Student: The target is pyridoxamine 5'-phosphate oxidase from Pseudomonadota: MTTLTLHDLAKKMAGIDFTMLQTFADNGEIAGRPMSNNGDVDYDGDSWFFALDSTDMVRELQAEPKVALSFTGSKGLLGKPPLFVFVQGKARLVRDKEVMREHWQKSLERWFEQGIDTPGLVLIHVHAHRIHYWDGEDQGEMRL

The starting antibody Fv, numbered sequentially along each chain, is: VH: QVQLQESGPGLVKPSETLSLTCTVSGFSSLFHYIHWVRQAPGKGLEWLGVIYGEDYPYYNTPFTSRLTISVDTSKNQFSLKLSSVTAADTAVYYCARHEGFALDHWGQGTLVTVSS VL: EIVLTQSPDFQSVTPKEKVTITCRASQSIGKILHWYQQKPDQSPKLLIKHANELASGIPSRFSGSGSGTDFTLTINSLEAEDAATYYCQQYQSGVVTFGQGTKLEIK

A model of the two together, with the target as the first chain:
């Protein structure tokens, strides 16, 4: 068994465009939806997502910050399964426009036509506490 | 070790503002929510409110006009201000850490008496 | 607003007895129901989370059950140190509510 460093795992995660963000709904049920990584390819244990504060997702995060992220890589050649990564973390909501500008990507303007000045825009910051991964026959975890 | 400690004046005059601080250690205030709860002598627990991140306080309905909850994440300090106090606001005031919809760690509490 | 009603308000109990305390919610809250113990002149202490999950360091004589509107805290073999007031708590849509409390005294 080989335990990856965060740096090694981040290299393997390069090219993953979407993650599933899981949150708690009001009744204690688990909710989830896909989130774009905004073209951010250097995973460092933090994930950043833009959303509108009118969404159920944001309301759920305001009530409970505990979250999970699920990343799935591309399937490998000749029967090798994809990389799977499961992140246990906590979210915070950011309205500071300087922080938003640091994470803004031009491609987001198709979703948010007014850019960082879009009414109700919020930035979701997920910080990982534990990361579990499955890479073929290898698996491991790391704590941050 | 997770710790929360309330501090502030023990005596407040009627009509003035009650002001308390909760200092936390052993965890980051940036990613943990803190609740305020009070308990009048001989009575049950009464939830006052919570703060989500730096900009999202949420108050129990009876207190919305009088209560301010804030955080200074650089100091790991949470603040509570309750304006226009009366004798009915005499209570032990607690801060408590949010975890998984529950309050898993509580401060020891501080008694505030509202009296002339 | 969700109201939590505990029963009984007060109970005098004998050591080694099985004790049951109930909490009823005015509407369904799933399993988002927690129990706290408060000894005289002390802060509340988390006992049970999510209806039936024992909190860290809590003796196994404590257990919880229920979902929806009806919840139960059980102490299977009461010890003298369990004399305290017990509160249930719910959390929904950013709002916390406590039950009125159940006081246990040792005979």

Tutor: All structures and binding effects here are computed predictions, not measurements.

Student: Light-chain Val96 has no steady target contact. How does V96R change affinity?

Tutor: It is predicted to raise it greatly, so this variant becomes the running best. Arg96 hydrogen-bonds to the backbone of target Gln62, probably thanks to its longer reach. Heavy-chain Tyr52 also gains a backbone bond with target Leu93, though some polar contacts elsewhere disappear.

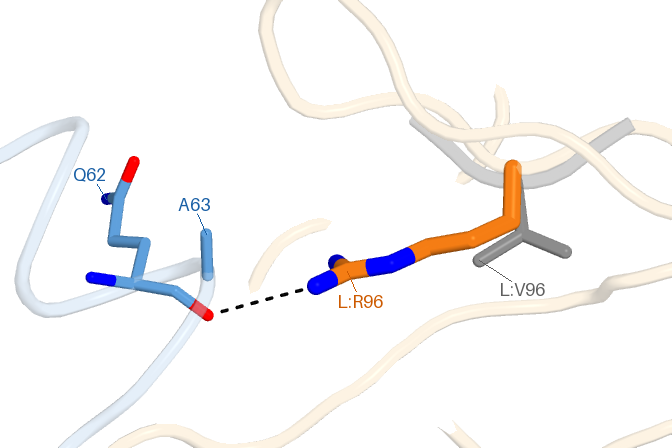
Light-chain V96R beside target Gln62 and Ala63, with the old side chain gray, the new one orange and target residues blue. Each close-up shows one of several predicted models, with close polar atoms joined by dashes; the text follows the consensus of the predictions, so the two can differ.

Student: Heavy-chain His32 hydrogen-bonds to target Lys90. Tell me if H32E compromises binding.

Tutor: Yes, predicted binding suffers badly. An acid near lysine sounds attractive, but no reliable complex emerges to explain the loss.

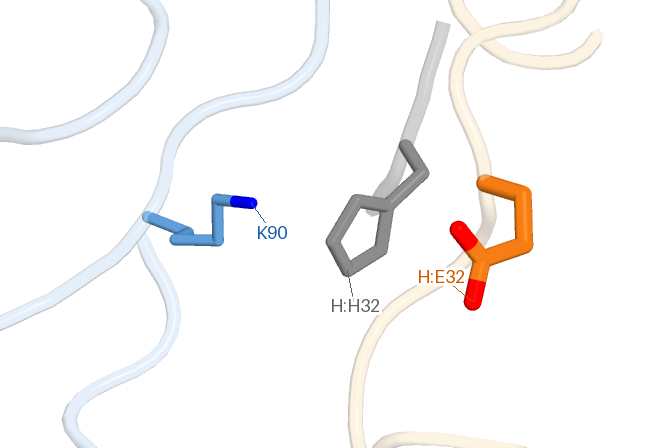
Heavy-chain H32E beside target Lys90.

Student: Would you expect heavy-chain H32D, a shorter acid by that lysine, to help engagement?

Tutor: No, it should hinder it severely, and the modelled placement is again uncertain. This position may need histidine's shape or tolerate negative charge poorly.

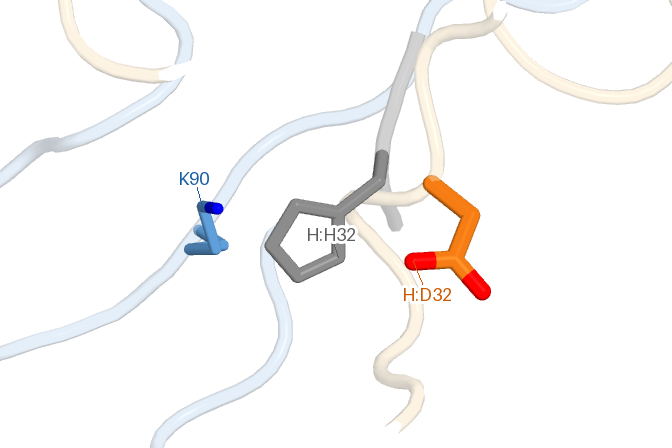
Heavy-chain H32D beside target Lys90.

Student: Light-chain Arg96 bonds to target Gln62's backbone. Could R96I cost some grip?

Tutor: Yes, the predicted grip loosens sharply. Isoleucine makes no steady contact, and heavy-chain Tyr52 loses its backbone bond. A hydrocarbon side chain cannot donate arginine's hydrogen bond, which probably matters.

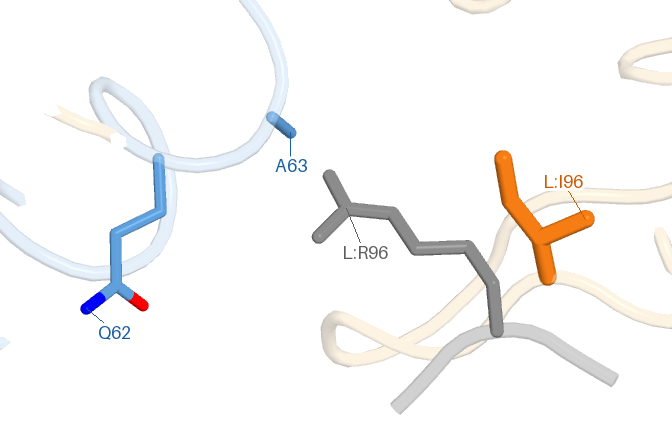
Light-chain R96I beside target Gln62 and Ala63.

Student: Heavy-chain Leu30 rests against target Arg92. How does L30K change affinity?

Tutor: Computed affinity falls steeply, with no trustworthy pose. Repulsion between lysine and arginine is a plausible cause.

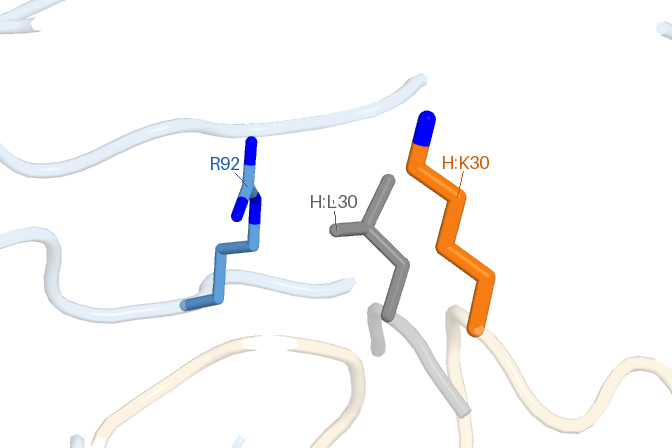
Heavy-chain L30K beside target Arg92.

Student: Heavy-chain Gly100 hydrogen-bonds through its backbone to target Glu64. Does G100L compromise binding?

Tutor: Yes, severely, in the prediction. Leucine keeps that bond and touches target Phe24 and Lys66, but light-chain Arg96 loses its bond to target Gln62, as does heavy-chain Glu54 with target Arg95. Accommodating leucine may shift the binder off more valuable contacts.

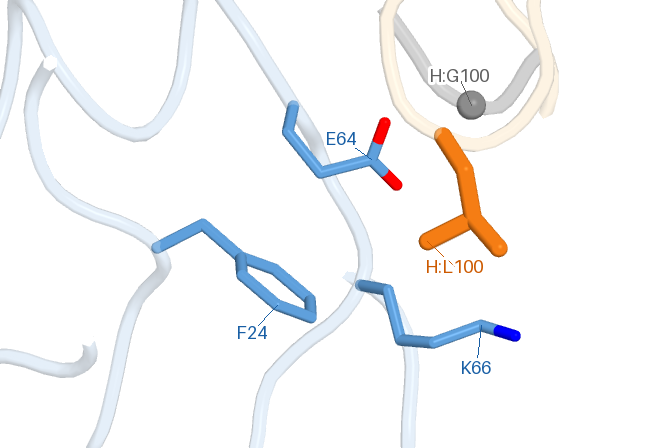
Heavy-chain G100L beside target Phe24, Glu64 and Lys66.

Student: Heavy-chain Tyr33 lies against target Leu61, Gln62 and Pro65, hydrogen-bonding to Leu61's backbone. Would Y33L help engagement?

Tutor: No, it is expected to hinder it greatly. No dependable pose emerges, but losing both ring and hydroxyl is the likely problem.

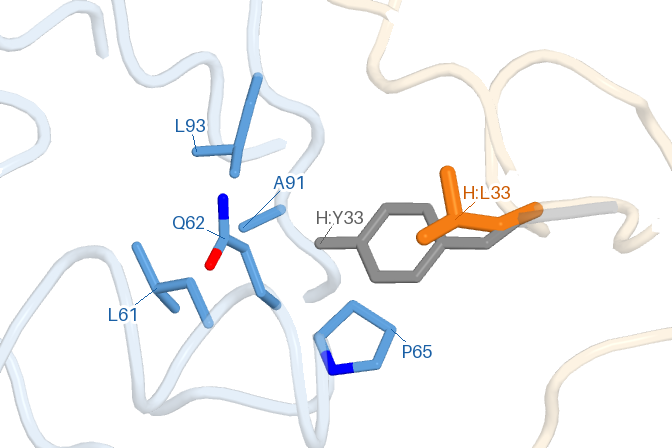
Heavy-chain Y33L beside target Leu61, Gln62 and Pro65.

Student: Heavy-chain Gly53 just grazes target Leu93. Could G53L cost some grip?

Tutor: Yes, the modelled grip is far looser, and the binder has no clear placement. There may be no room for a bulky side chain so near the target strand.

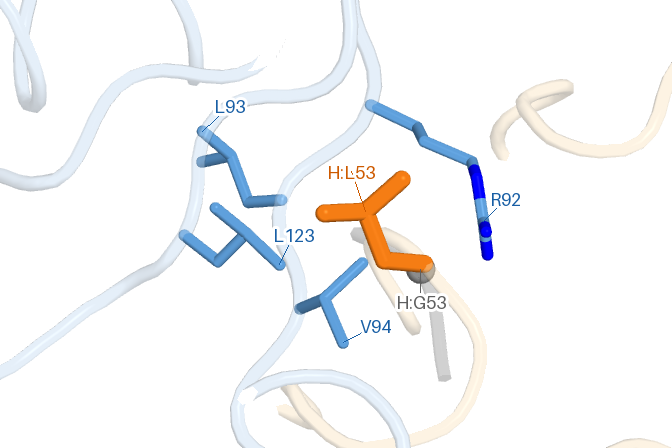
Heavy-chain G53L beside target Arg92, Leu93 and Val94.

Student: Back to heavy-chain Gly100 and its backbone bond to target Glu64. What does G100D do to affinity?

Tutor: Predicted affinity rises, and this swap joins light-chain V96R in the running best. Yet Asp100 sits near the like-charged target Glu64, and heavy-chain His98 stops packing against target Ala63. The contacts don't explain the gain.

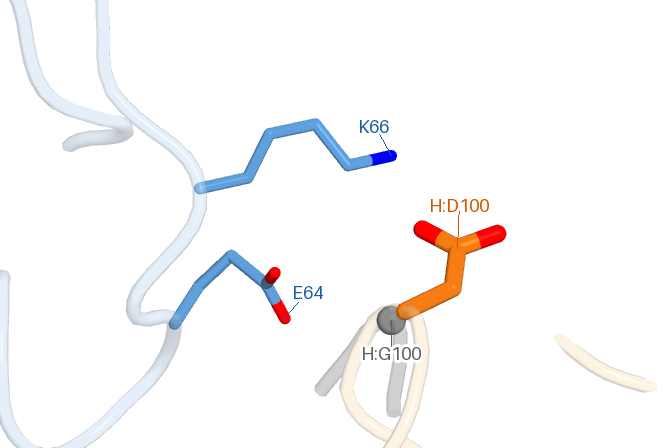
Heavy-chain G100D beside target Glu64 and Lys66.

Student: Heavy-chain Phe31 nestles against target Lys90, Ala91, Arg92, His125 and His127. Tell me if F31Y compromises binding.

Tutor: No, predicted binding is about the same, so the running best keeps phenylalanine. Tyrosine touches and hydrogen-bonds to target His127, perhaps offsetting its narrower packing.

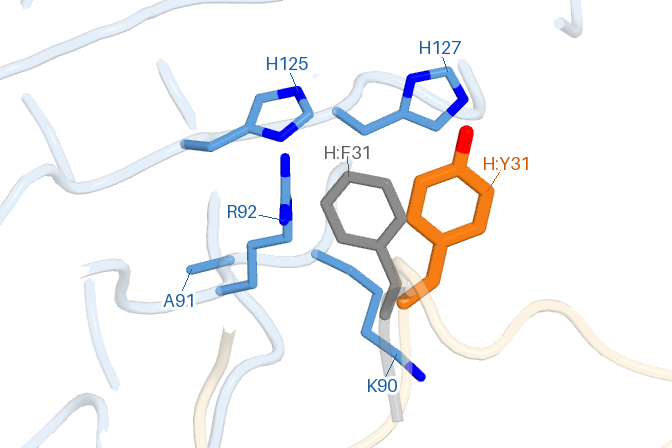
Heavy-chain F31Y beside target Lys90, Arg92, His125 and His127.

Student: Heavy-chain His98 hydrogen-bonds to target Ala63's backbone. Would you expect H98Q to help engagement?

Tutor: No, modelled engagement weakens. Glutamine keeps that bond and adds one to target Glu64. However, heavy-chain His32 loses its bond to target Lys90, and heavy-chain Gly53 and Glu54 lose backbone bonds to target Leu93 and Arg95. Those losses probably outweigh the addition.

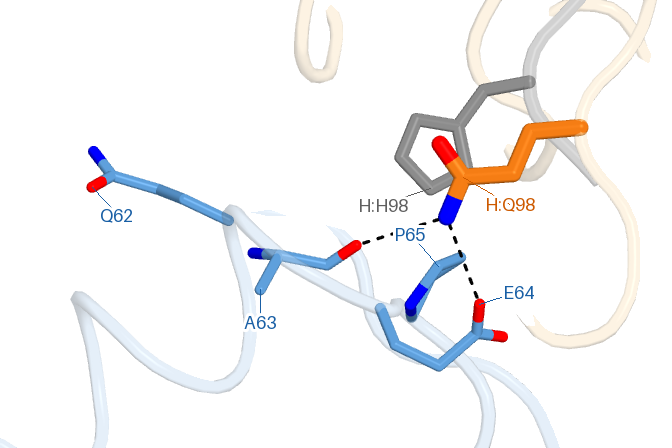
Heavy-chain H98Q beside target Ala63 and Glu64.

Student: Could heavy-chain Y33Q, replacing the ring against target Leu61, Gln62 and Pro65, cost some grip?

Tutor: Yes, the computed grip loosens greatly. Glutamine touches only target Pro65, and heavy-chain residues 52 to 54 lose backbone bonds to the target. Since leucine also fares badly, neither polarity nor hydrophobicity alone seems to replace tyrosine.

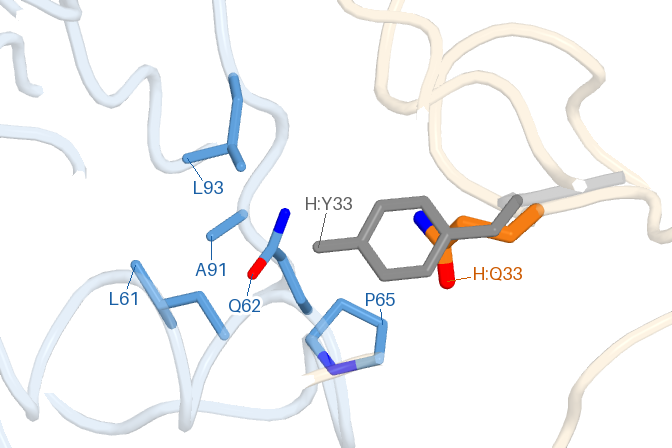
Heavy-chain Y33Q beside target Leu61, Gln62 and Pro65.

Student: Heavy-chain Phe31 covers the patch around target Arg92 and His127. How does F31H change affinity?

Tutor: Predicted affinity drops sharply, leaving no convincing pose. Given that tyrosine is tolerated, histidine's ring may be too small or too polar.

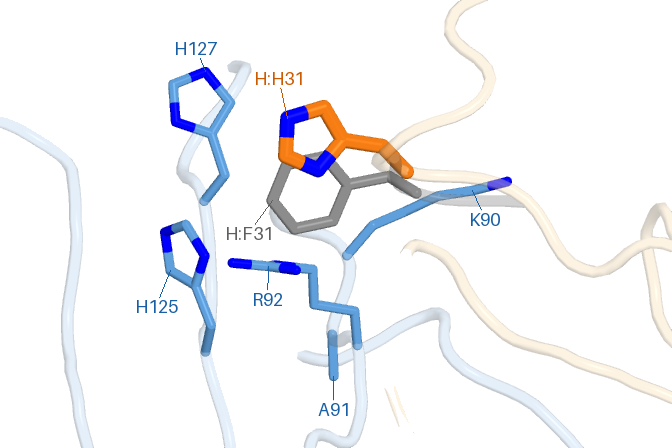
Heavy-chain F31H beside target Lys90, Arg92, His125 and His127.

Student: Does light-chain R96Y, replacing the arginine bonded to target Gln62's backbone, compromise binding?

Tutor: Yes, modelled binding is much weaker. Tyrosine finds no stable contact, and heavy-chain Tyr52 loses its hold on target Leu93. Like valine and isoleucine, tyrosine apparently cannot match arginine's flexible reach to the backbone.

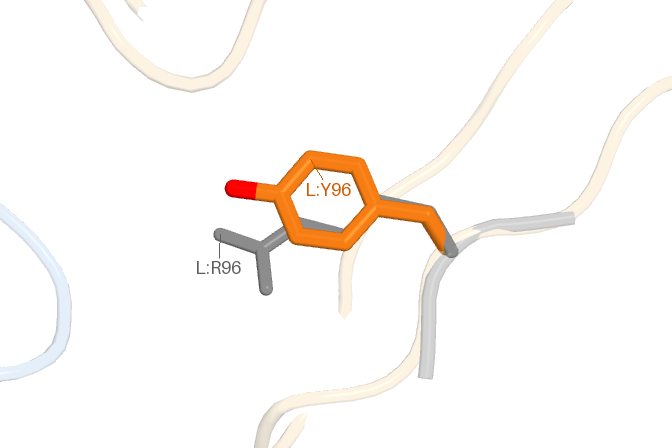
Light-chain R96Y, with no target residue near enough to draw.

Student: Light-chain Ile32 only brushes target Asp26 and Asn27. Would I32H help engagement?

Tutor: No, it is predicted to hinder it severely, with no reliable placement. Such slight contacts don't explain so large a loss.

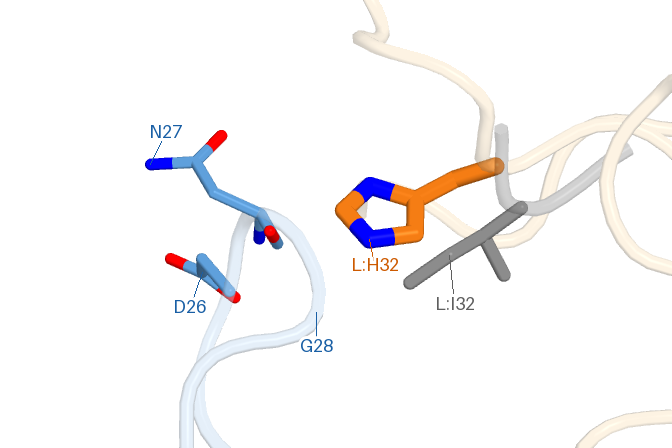
Light-chain I32H beside target Asp26, Asn27 and Gly28.

Student: Heavy-chain Leu30 leans on target Arg92. Could L30S cost some grip?

Tutor: No, the predicted grip stays about as before, and the running best is unchanged. Serine hardly reaches target Arg92, suggesting that leucine's packing contributes little.

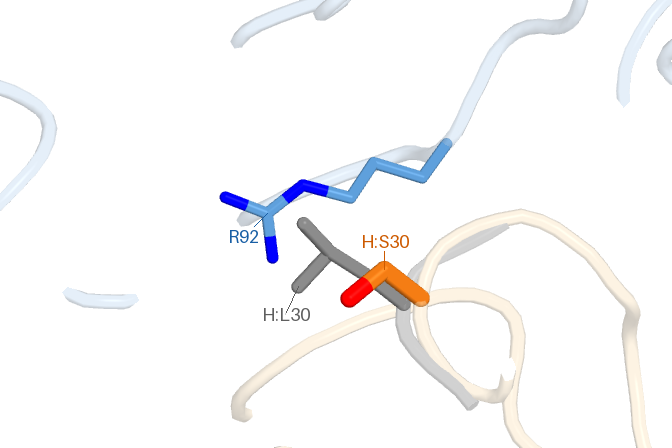
Heavy-chain L30S beside target Arg92.

Student: Which design comes out best overall?

Tutor: The one carrying light-chain V96R and heavy-chain G100D, predicted to bind far better than the start, with a confidently modelled interface: VH: QVQLQESGPGLVKPSETLSLTCTVSGFSSLFHYIHWVRQAPGKGLEWLGVIYGEDYPYYNTPFTSRLTISVDTSKNQFSLKLSSVTAADTAVYYCARHEDFALDHWGQGTLVTVSS VL: EIVLTQSPDFQSVTPKEKVTITCRASQSIGKILHWYQQKPDQSPKLLIKHANELASGIPSRFSGSGSGTDFTLTINSLEAEDAATYYCQQYQSGVRTFGQGTKLEIK

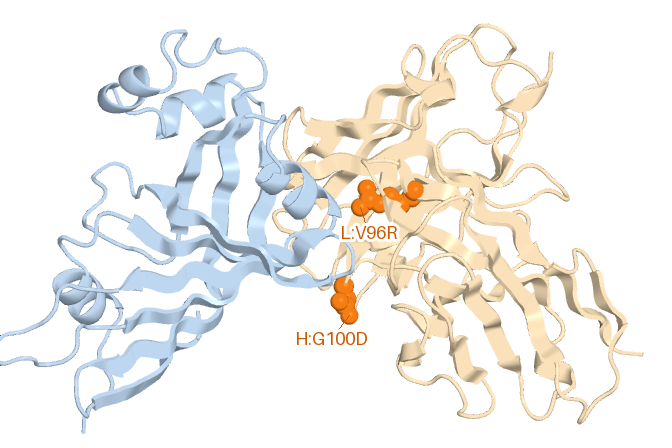
The final complex, target pale blue and binder pale orange, with light-chain Arg96 and heavy-chain Asp100 as orange spheres.

Student: What does this target want from a binder?

Tutor: The predictions favor hydrogen bonds to its exposed backbone. Light-chain Arg96 reaches target Gln62, heavy-chain Tyr33 and His98 bond to target Leu61 and Ala63, and heavy-chain residues 52 to 54, with glycine at 53, pair with target Leu93, Arg95 and Asp96.

On the heavy chain, they also favor phenylalanine or tyrosine at 31, histidine at 32 and, for unclear reasons, aspartate at 100, while 30 accepts leucine or serine. They disfavor lysine at 30, histidine at 31, acids at 32, leucine or glutamine at 33, glutamine at 98, and leucine at 53 or 100. On the light chain, they favor isoleucine over histidine at 32, and disfavor hydrophobic or aromatic replacements for Arg96. New contacts generally seem a poor trade when they cost bonds to the target's backbone.